Q: The target is a Bacillales CDI immunity protein domain-containing protein: MEDKNKKLVNYYFQVLGDDRFLKVLEKLAGGEGYGIEHVWCVFAEDYEEWEEDYFGDEGIAFYFDYPAVEEDEEVIIDYETLFIYLKEITGDYIARHPENESEIEKYMNKIKERYQIKKSWKVNHLGGNQ

The starting binder is a nanobody, numbered sequentially along its chain: QVQLQESGGGLVQAGGSLRLSCAASGSITRRNGWGWYRQAPGKQRELVAAINRLEITKYANSVKGRFTISRDNAANTVYLQMNSLKPEDTAVYYCNVTKRVGLDGKEEYWGQGTQVTVSS

Predicted starting complex, target first:
């Protein structure tokens, strides 16, 4: 089975577009959600336990509401999984916009630090089997 | 659109019990929160109980220990078990469904209400 969550998170960035890419990454690095209309994300820390769509103590939720998708979808993932997805997504973005690599690295390091992620994002494009 | 239908109201003697149900039709997700509100004649509508997607609950002080809210996501239904009823619980009871929409928005839907009358 293909990873539906990864496809949906890729779709989130596709909908927001490359023009918003750095802004989204900056928001995520600051612990803030971002979105337009029916496609948006939110961190667990934004909710108190009693709120209607509280989804737990940790993680990030990506929401896709009709008509952006045919039926409402959601992705709720932990911070390590988010980081793994972002490594691939930022790699693809840097291939399209190499001039932004150092800014991407800055945000990815902030995300790693903020969420105490043990895996690293390598500055030198991950040179091999690490 | 979401449509809500309450049932289970009626006349009961003080000290008795009732179980209210509210079924939703239309597009609804686990992300929705549910609530029960009530309005007595001449009074404003007030929250009685709420339950979120993780089944964390909130109750008005006047009903704590007597009322229990629960949800059945498979049936798109919320319940209110009302025990040790008092004449002061007499009101029209409304169910309510909410969902966040985007970062700042909410959608909110209401039922037509069901009468609960508690005789002394």
């Amino acid at each position: 089975m293909e990873d539906k969550n990864k496809k949906l998170v890729n779709y989130y960035f596709q909908v927001l577009g490359d023009d918003r890419f750095l802004k989204v990454l900056e928001k995520l690095a600051g612990g803030e959600g971002y979105g337009i209309e029916h496609v948006w994300c939110v961190f667990a820390e934004d909710y108190e336990e009693w709120e209607e769509d509280y989804f737990g103590d940790e993680g990030i939720a990506f929401y896709f509401d009709y008509p952006a998708v045919e039926e409402d979808e959601e992705v709720i993932i932990d911070y390590e999984t988010l980081f793994i997805y972002l490594k691939e997504i930022t790699g693809d973005y840097i291939a399209r916009h190499p001039e932004n690599e150092s800014e991407i690295e800055k945000y990815m390091n902030k995300i790693k630090e903020r969420y105490q992620i043990k895996k690293s994002w390598k500055v030198n494009h991950l040179g091999g089997n690490q | 659109q979401v449509q809500l239908q309450e049932s289970g109201g009626g006349l009961v003697q003080a000290g008795g019990s009732l179980r209210l149900s509210c079924a939703a039709s239309g597009s609804i997700t686990r992300r929705n929160g549910w609530g029960w509100y009530r309005q007595a004649p001449g009074k404003q509508r007030e929250l009685v109980a709420a339950i979120n997607r993780l089944e964390i609950t909130k109750y008005a002080n006047s009903v704590k220990g007597r009322f229990t809210i629960s949800r059945d996501n498979a049936a798109n239904t919320v319940y209110l078990q009302m025990n040790s009823l008092k004449p002061e619980d007499t009101a029209v009871y409304y169910c309510n469904v909410t969902k966040r929409v985007g970062l700042d928005g909410k959608e909110e839907y209401w039922g037509q209400g069901t009468q609960v009358t508690v005789s002394s």

What is the site like?

A: Acidic and aromatic. Binder R30, R31, R53, K99, R100 and K106 form salt bridges with target carboxylates, while binder L54, I56 and L103 lie against aromatic rings. All structures and binding effects here are predicted, not measured.

Q: The first step combines R31G, R53K, L54I and T98L. Is this variant predicted to bind less or more avidly than the start, our baseline?

A: Less avidly. It cannot be placed reliably on the target. Binder R31 in CDR1 and R53 in CDR2 originally pair with target D65 and E74, and glycine cannot replace such a bridge, but any of the mutations could contribute.

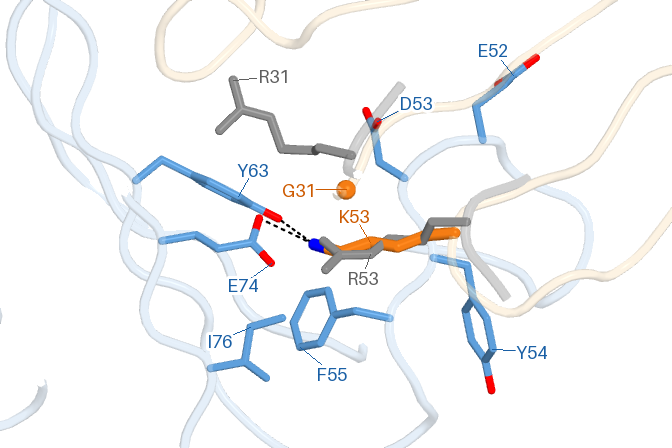
R53K and R31G near target Y54, Y63 and E74, with old side chains gray, new ones orange and target residues blue. Only one of the repeated predictions is pictured each time, with dashes for its possible hydrogen bonds; some don't hold up in repeat predictions, and the text doesn't count them.

Q: Do N52R and L103I reduce predicted affinity?

A: Yes, they reduce it. In CDR2, binder N52 hydrogen-bonds to the backbone of target E49 and E51; arginine bonds to that of W50 instead. In CDR3, isoleucine 103 keeps target Y34 and W40 but loses G33. Fit may matter more than added charge here.

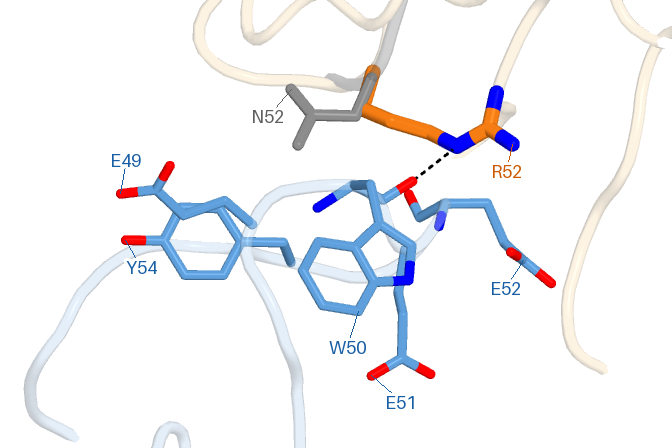
N52R beside target E49, W50, E51 and E52.

Q: Is the G102I, L103Y variant a poorer binder in the model?

A: Yes, a poorer binder, with no dependable placement. Binder G102 only grazes target E37 and W40, and binder L103 rests against W40. Enlarging both may crowd the tip of CDR3.

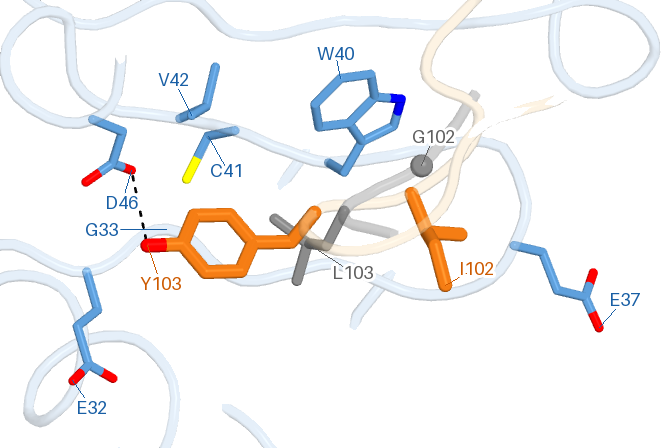
L103Y and G102I near target G33, E37 and W40.

Q: What happens to predicted affinity with G33D, N52R, L54V and R100V?

A: It falls sharply, and the binding geometry becomes uncertain. Valine cannot reproduce binder R100's salt bridges to target E51 and D53, and aspartate at binder 33 puts negative charge near target E52. Both are plausible costs.

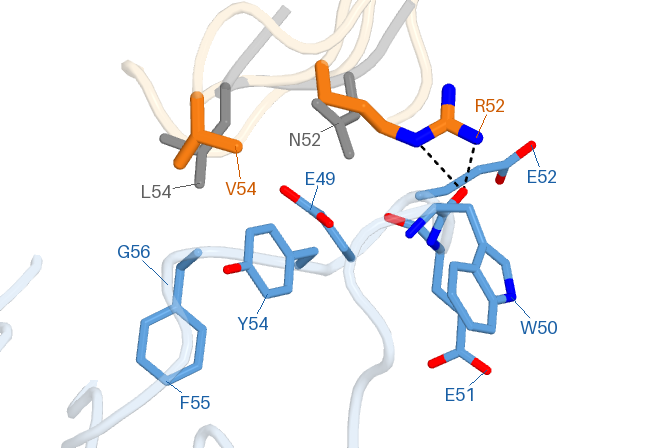
N52R and L54V near target E49, E51, Y54 and F55.

Q: Should I expect better or worse binding from R31I with R53F?

A: Much worse, with no convincing complex modelled. These binder arginines lie against target Y63 and Y54 while bridging to D65 and E74. Hydrophobic replacements could imitate the packing, but not the charge pairing.

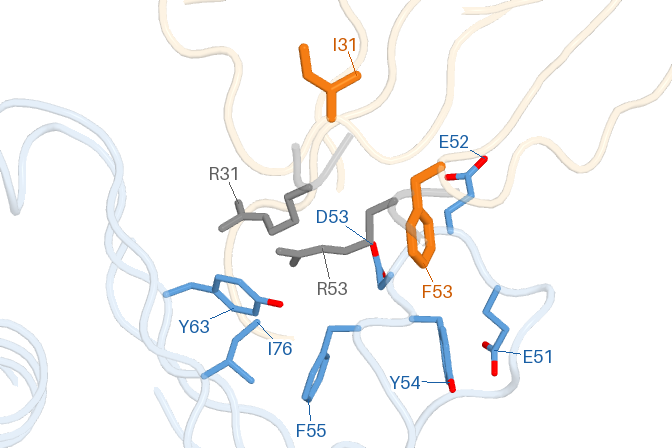
R53F and R31I near target D53, Y54 and Y63.

Q: Suppose I introduce T29S, V101I, G102S and G105T. What happens to predicted binding?

A: It increases, and this becomes the baseline. Where valine only brushed target W40, binder I101 sits against target H38 and hydrogen-bonds through its backbone to both. Binder S102 settles against target E37 and T105 grazes it, though S29 loosens on target D72. Binder K99 also gains a bridge to target D65, and L103 reaches target V42. A better-seated CDR3 is a likely explanation, with the credit shared.

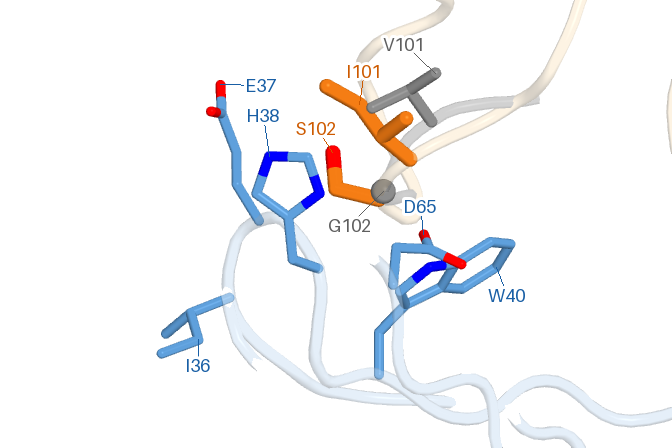
V101I and G102S beside target E37, H38 and W40.

Q: With L54F and I101L, is modelled binding less or more avid than the baseline's?

A: Less avid. Phenylalanine at binder 54 keeps the same neighbors, target Y54 and F55. Leucine 101 retains the backbone bond to target H38 but loses the packing there and the bond to W40, while binder K99 loses its salt bridges. Isoleucine's branching may suit this loop better.

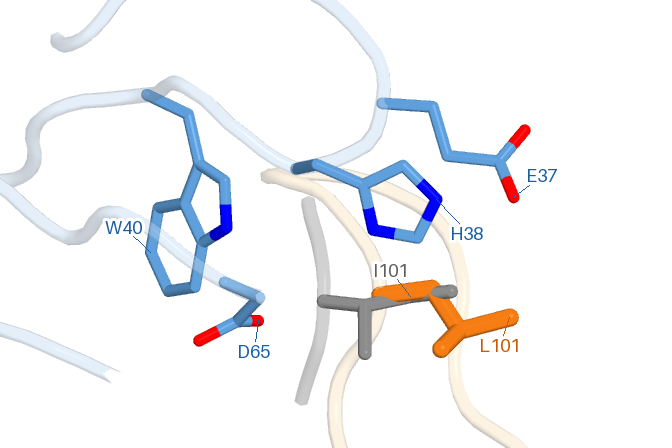
I101L beside target H38, W40 and D65.

Q: Do N52D and S102L lower the computed affinity?

A: Yes, greatly, and no reliable pose emerges. Aspartate lacks the side-chain hydrogen-bond donor that binder N52 offers the target backbone, and brings negative charge among glutamates. Leucine may also fit poorly where serine meets target E37.

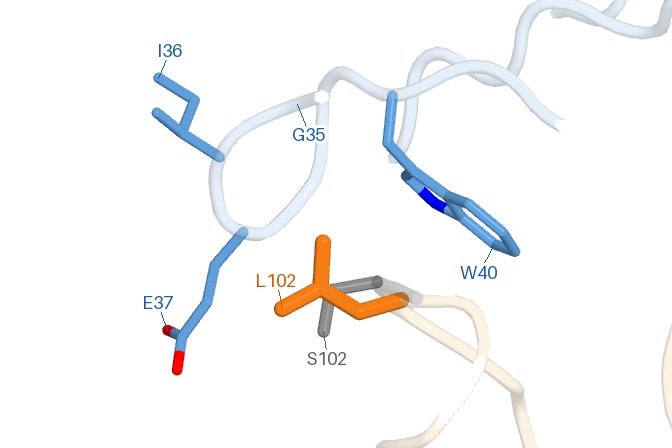
S102L near target I36, E37 and W40.

Q: Is the R53K, S102N variant predicted to be a poorer binder?

A: Yes, a poorer one. Lysine keeps the bridge to target E74 and adds contact with F55 and a hydrogen bond to Y63. Asparagine reaches target I36 as well as E37. These contacts don't explain the decline.

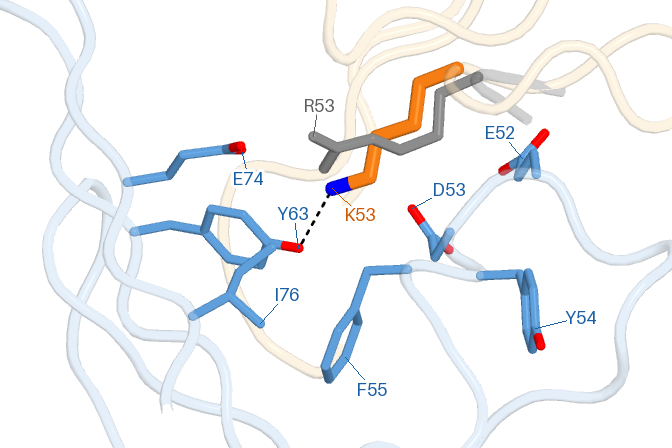
R53K near target F55, Y63 and E74.

Q: How does predicted affinity respond to R31M, R100Y, S102V and K106N?

A: It falls steeply, leaving the placement unresolved. Binder R31, R100 and K106 pair with target D65, D53 and E52 in the baseline. Neutralizing them together probably removes much of the attraction to this acidic surface.

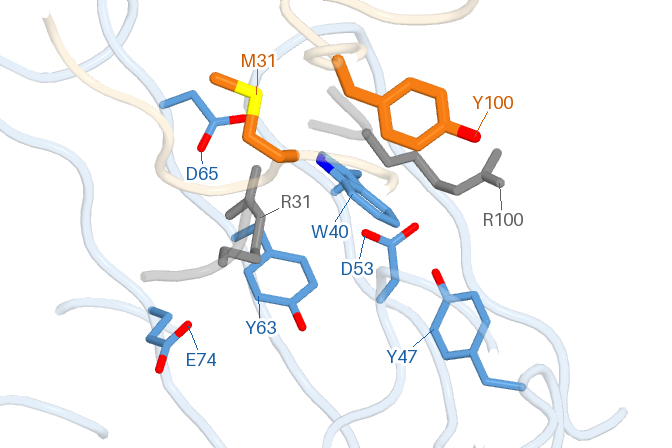
R31M and R100Y, laid onto the earlier design's pose, near target W40, D53, Y63 and D65.

Q: If I order I101K with S102F, should I expect better or worse binding?

A: Worse. Phenylalanine spreads across target G35, I36, E37 and W40, but lysine makes only glancing contacts, without isoleucine's backbone bonds. Binder L103 also leaves target G33 and Y34. The broader contact at 102 apparently cannot offset a loosened loop.

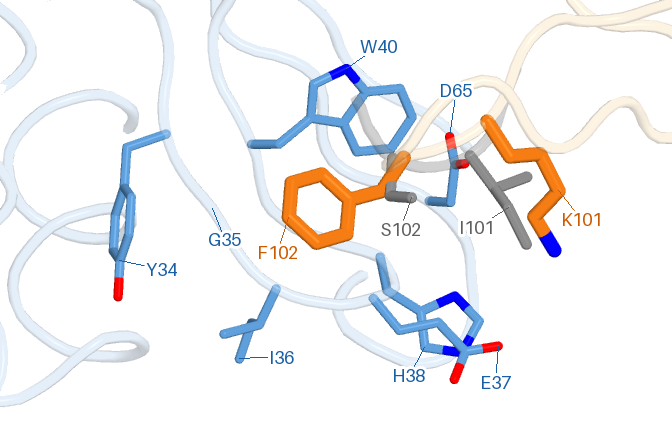
I101K and S102F near target I36, E37, H38 and W40.

Q: What do R30S and T98S do to modelled binding?

A: It increases, and both carry forward. Binder R30 has no lasting target contact in this baseline, nor does its replacement. At the base of CDR3, serine 98 hydrogen-bonds to target E52, which threonine only skimmed. Binder R31 gains a bridge to target D72, and binder R53 bonds to the backbone of target D53 and Y54. Losing threonine's methyl may let the hydroxyl orient better, though R30S could help indirectly.

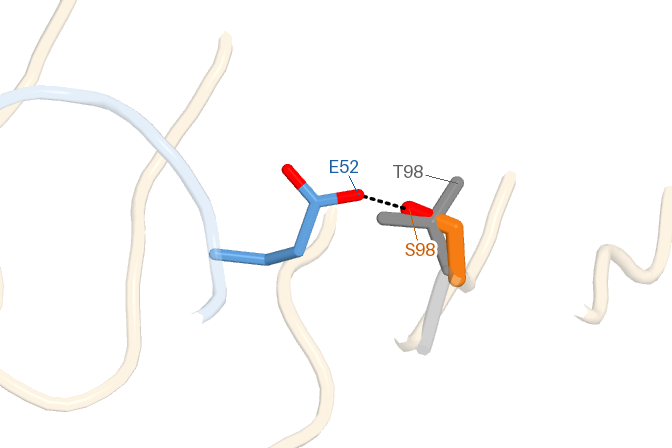
T98S beside target E52.

Q: Is the E55D, K106R variant predicted to bind less or more avidly?

A: More avidly, so it becomes the baseline. Neither acid at binder 55 holds a target contact. Lysine 106 in CDR3 bridges to target E52; arginine engages E51 too, as its broad guanidinium group allows. That is the more visible explanation, but neither mutation appears alone.

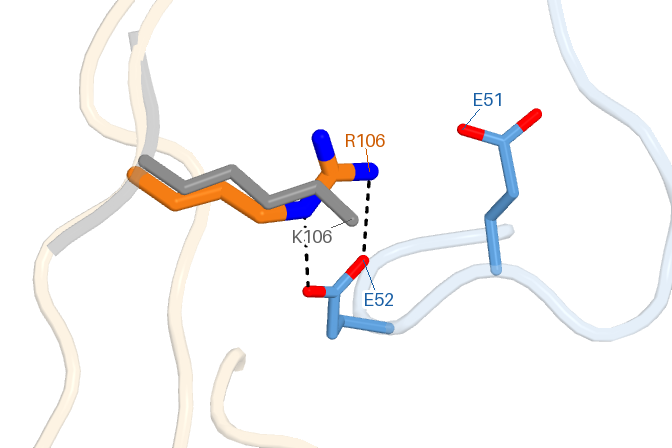
K106R beside target E51 and E52.

Q: Do R53Q and K99R reduce expected affinity?

A: Yes, substantially. Arginine 99 preserves the bridges to target D65 and D72. Glutamine 53, however, merely grazes target E52, giving up the bridge to E74 and hydrogen bonds to D53, Y54 and Y63. Binder S29 and R31 also lose target D72. Position 53 looks the likelier cause.

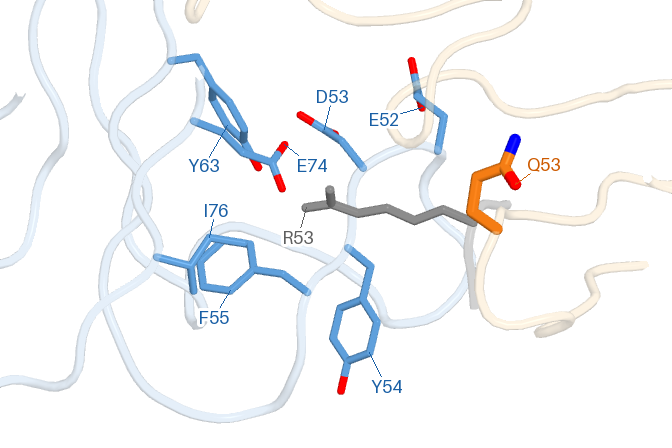
R53Q near target D53, Y54, Y63 and E74.

Q: Do G33R and R100L make a poorer binder in the predictions?

A: Yes, far poorer. Arginine at binder 33, in CDR1, forms a new bridge to target E52. Leucine 100 stays against target Y47 and D53 but loses W40 and the bridge to E51. A new charge pair nearby seems no substitute for binder R100, although the bulk at 33 might itself be costly.

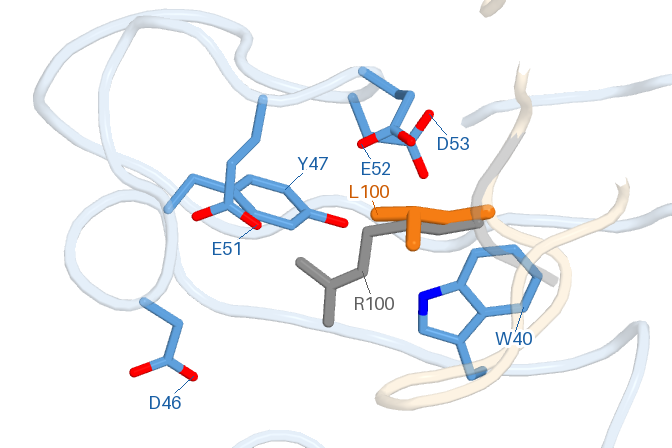
R100L near target W40, Y47, E51 and D53.

Q: What happens to computed affinity with N32D, R100G, I101R and L103Y?

A: It drops markedly. Aspartate 32 loses a faint contact with target E52, and glycine 100 surrenders arginine's packing and salt bridge. Arginine 101 lacks the backbone bonds to target H38 and W40, and tyrosine 103 misses target V42. The losses run along CDR3, so no single mutation takes the blame.

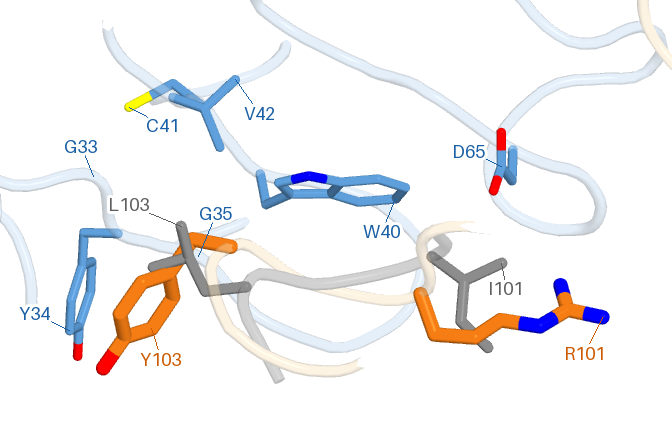
L103Y and I101R near target Y34, W40, V42 and D65.

Q: Should I56V, I101T, S102G and T105G bind better or worse, by prediction?

A: Much worse. The shorter valine in CDR2 keeps target E49 and W50 but loses Y54. Threonine 101 only brushes target W40, and the glycines loosen contact with target E37. They may also make CDR3 more flexible and costlier to order.

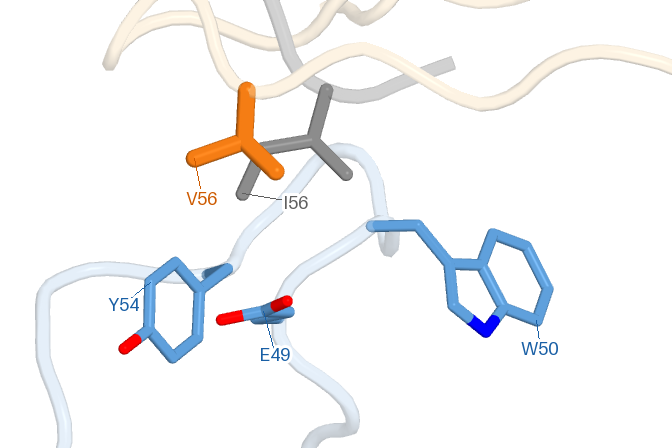
I56V beside target E49, W50 and Y54.

Q: Which design is best overall?

A: The one carrying T29S, R30S, E55D, T98S, V101I, G102S, G105T and K106R. It is predicted to bind far better than the start, with a confidently modelled interface: QVQLQESGGGLVQAGGSLRLSCAASGSISSRNGWGWYRQAPGKQRELVAAINRLDITKYANSVKGRFTISRDNAANTVYLQMNSLKPEDTAVYYCNVSKRISLDTREEYWGQGTQVTVSS

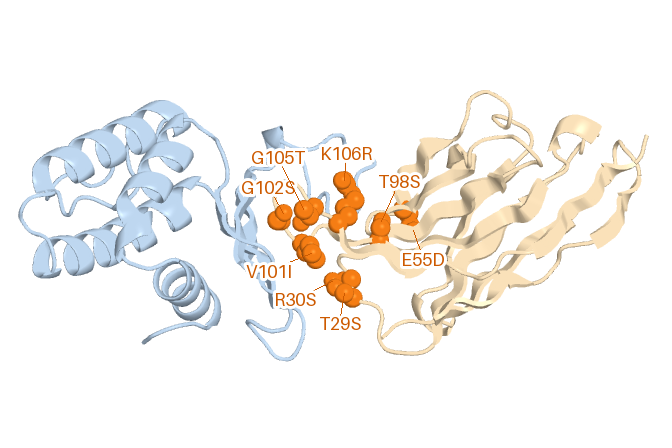
The final complex, with the target pale blue, the binder pale orange and side chains that differ from the start as orange spheres.

Q: What does this target want from a binder?

A: The predictions favor well-placed positive charge: binder R31 and K99 at target D65 and D72, R53 at E74, R100 at E51, and R106 at E51 and E52. They favor compact hydrogen-bond donors on the acidic loop, with binder N52 at the target backbone and S98 at target E52.

The aromatic patches suit aliphatic side chains: binder L54 and I56 around target Y54, I101 against target H38, and L103 against target Y34 and W40, with a small serine at 102.

Since mutations always come in groups, individual preferences are inferences. The predictions argue against neutralizing the bridging residues, charging binder 52 or 101, and putting bulky groups at 102 or 103. Extra contacts or positive charge alone do not ensure better predicted binding.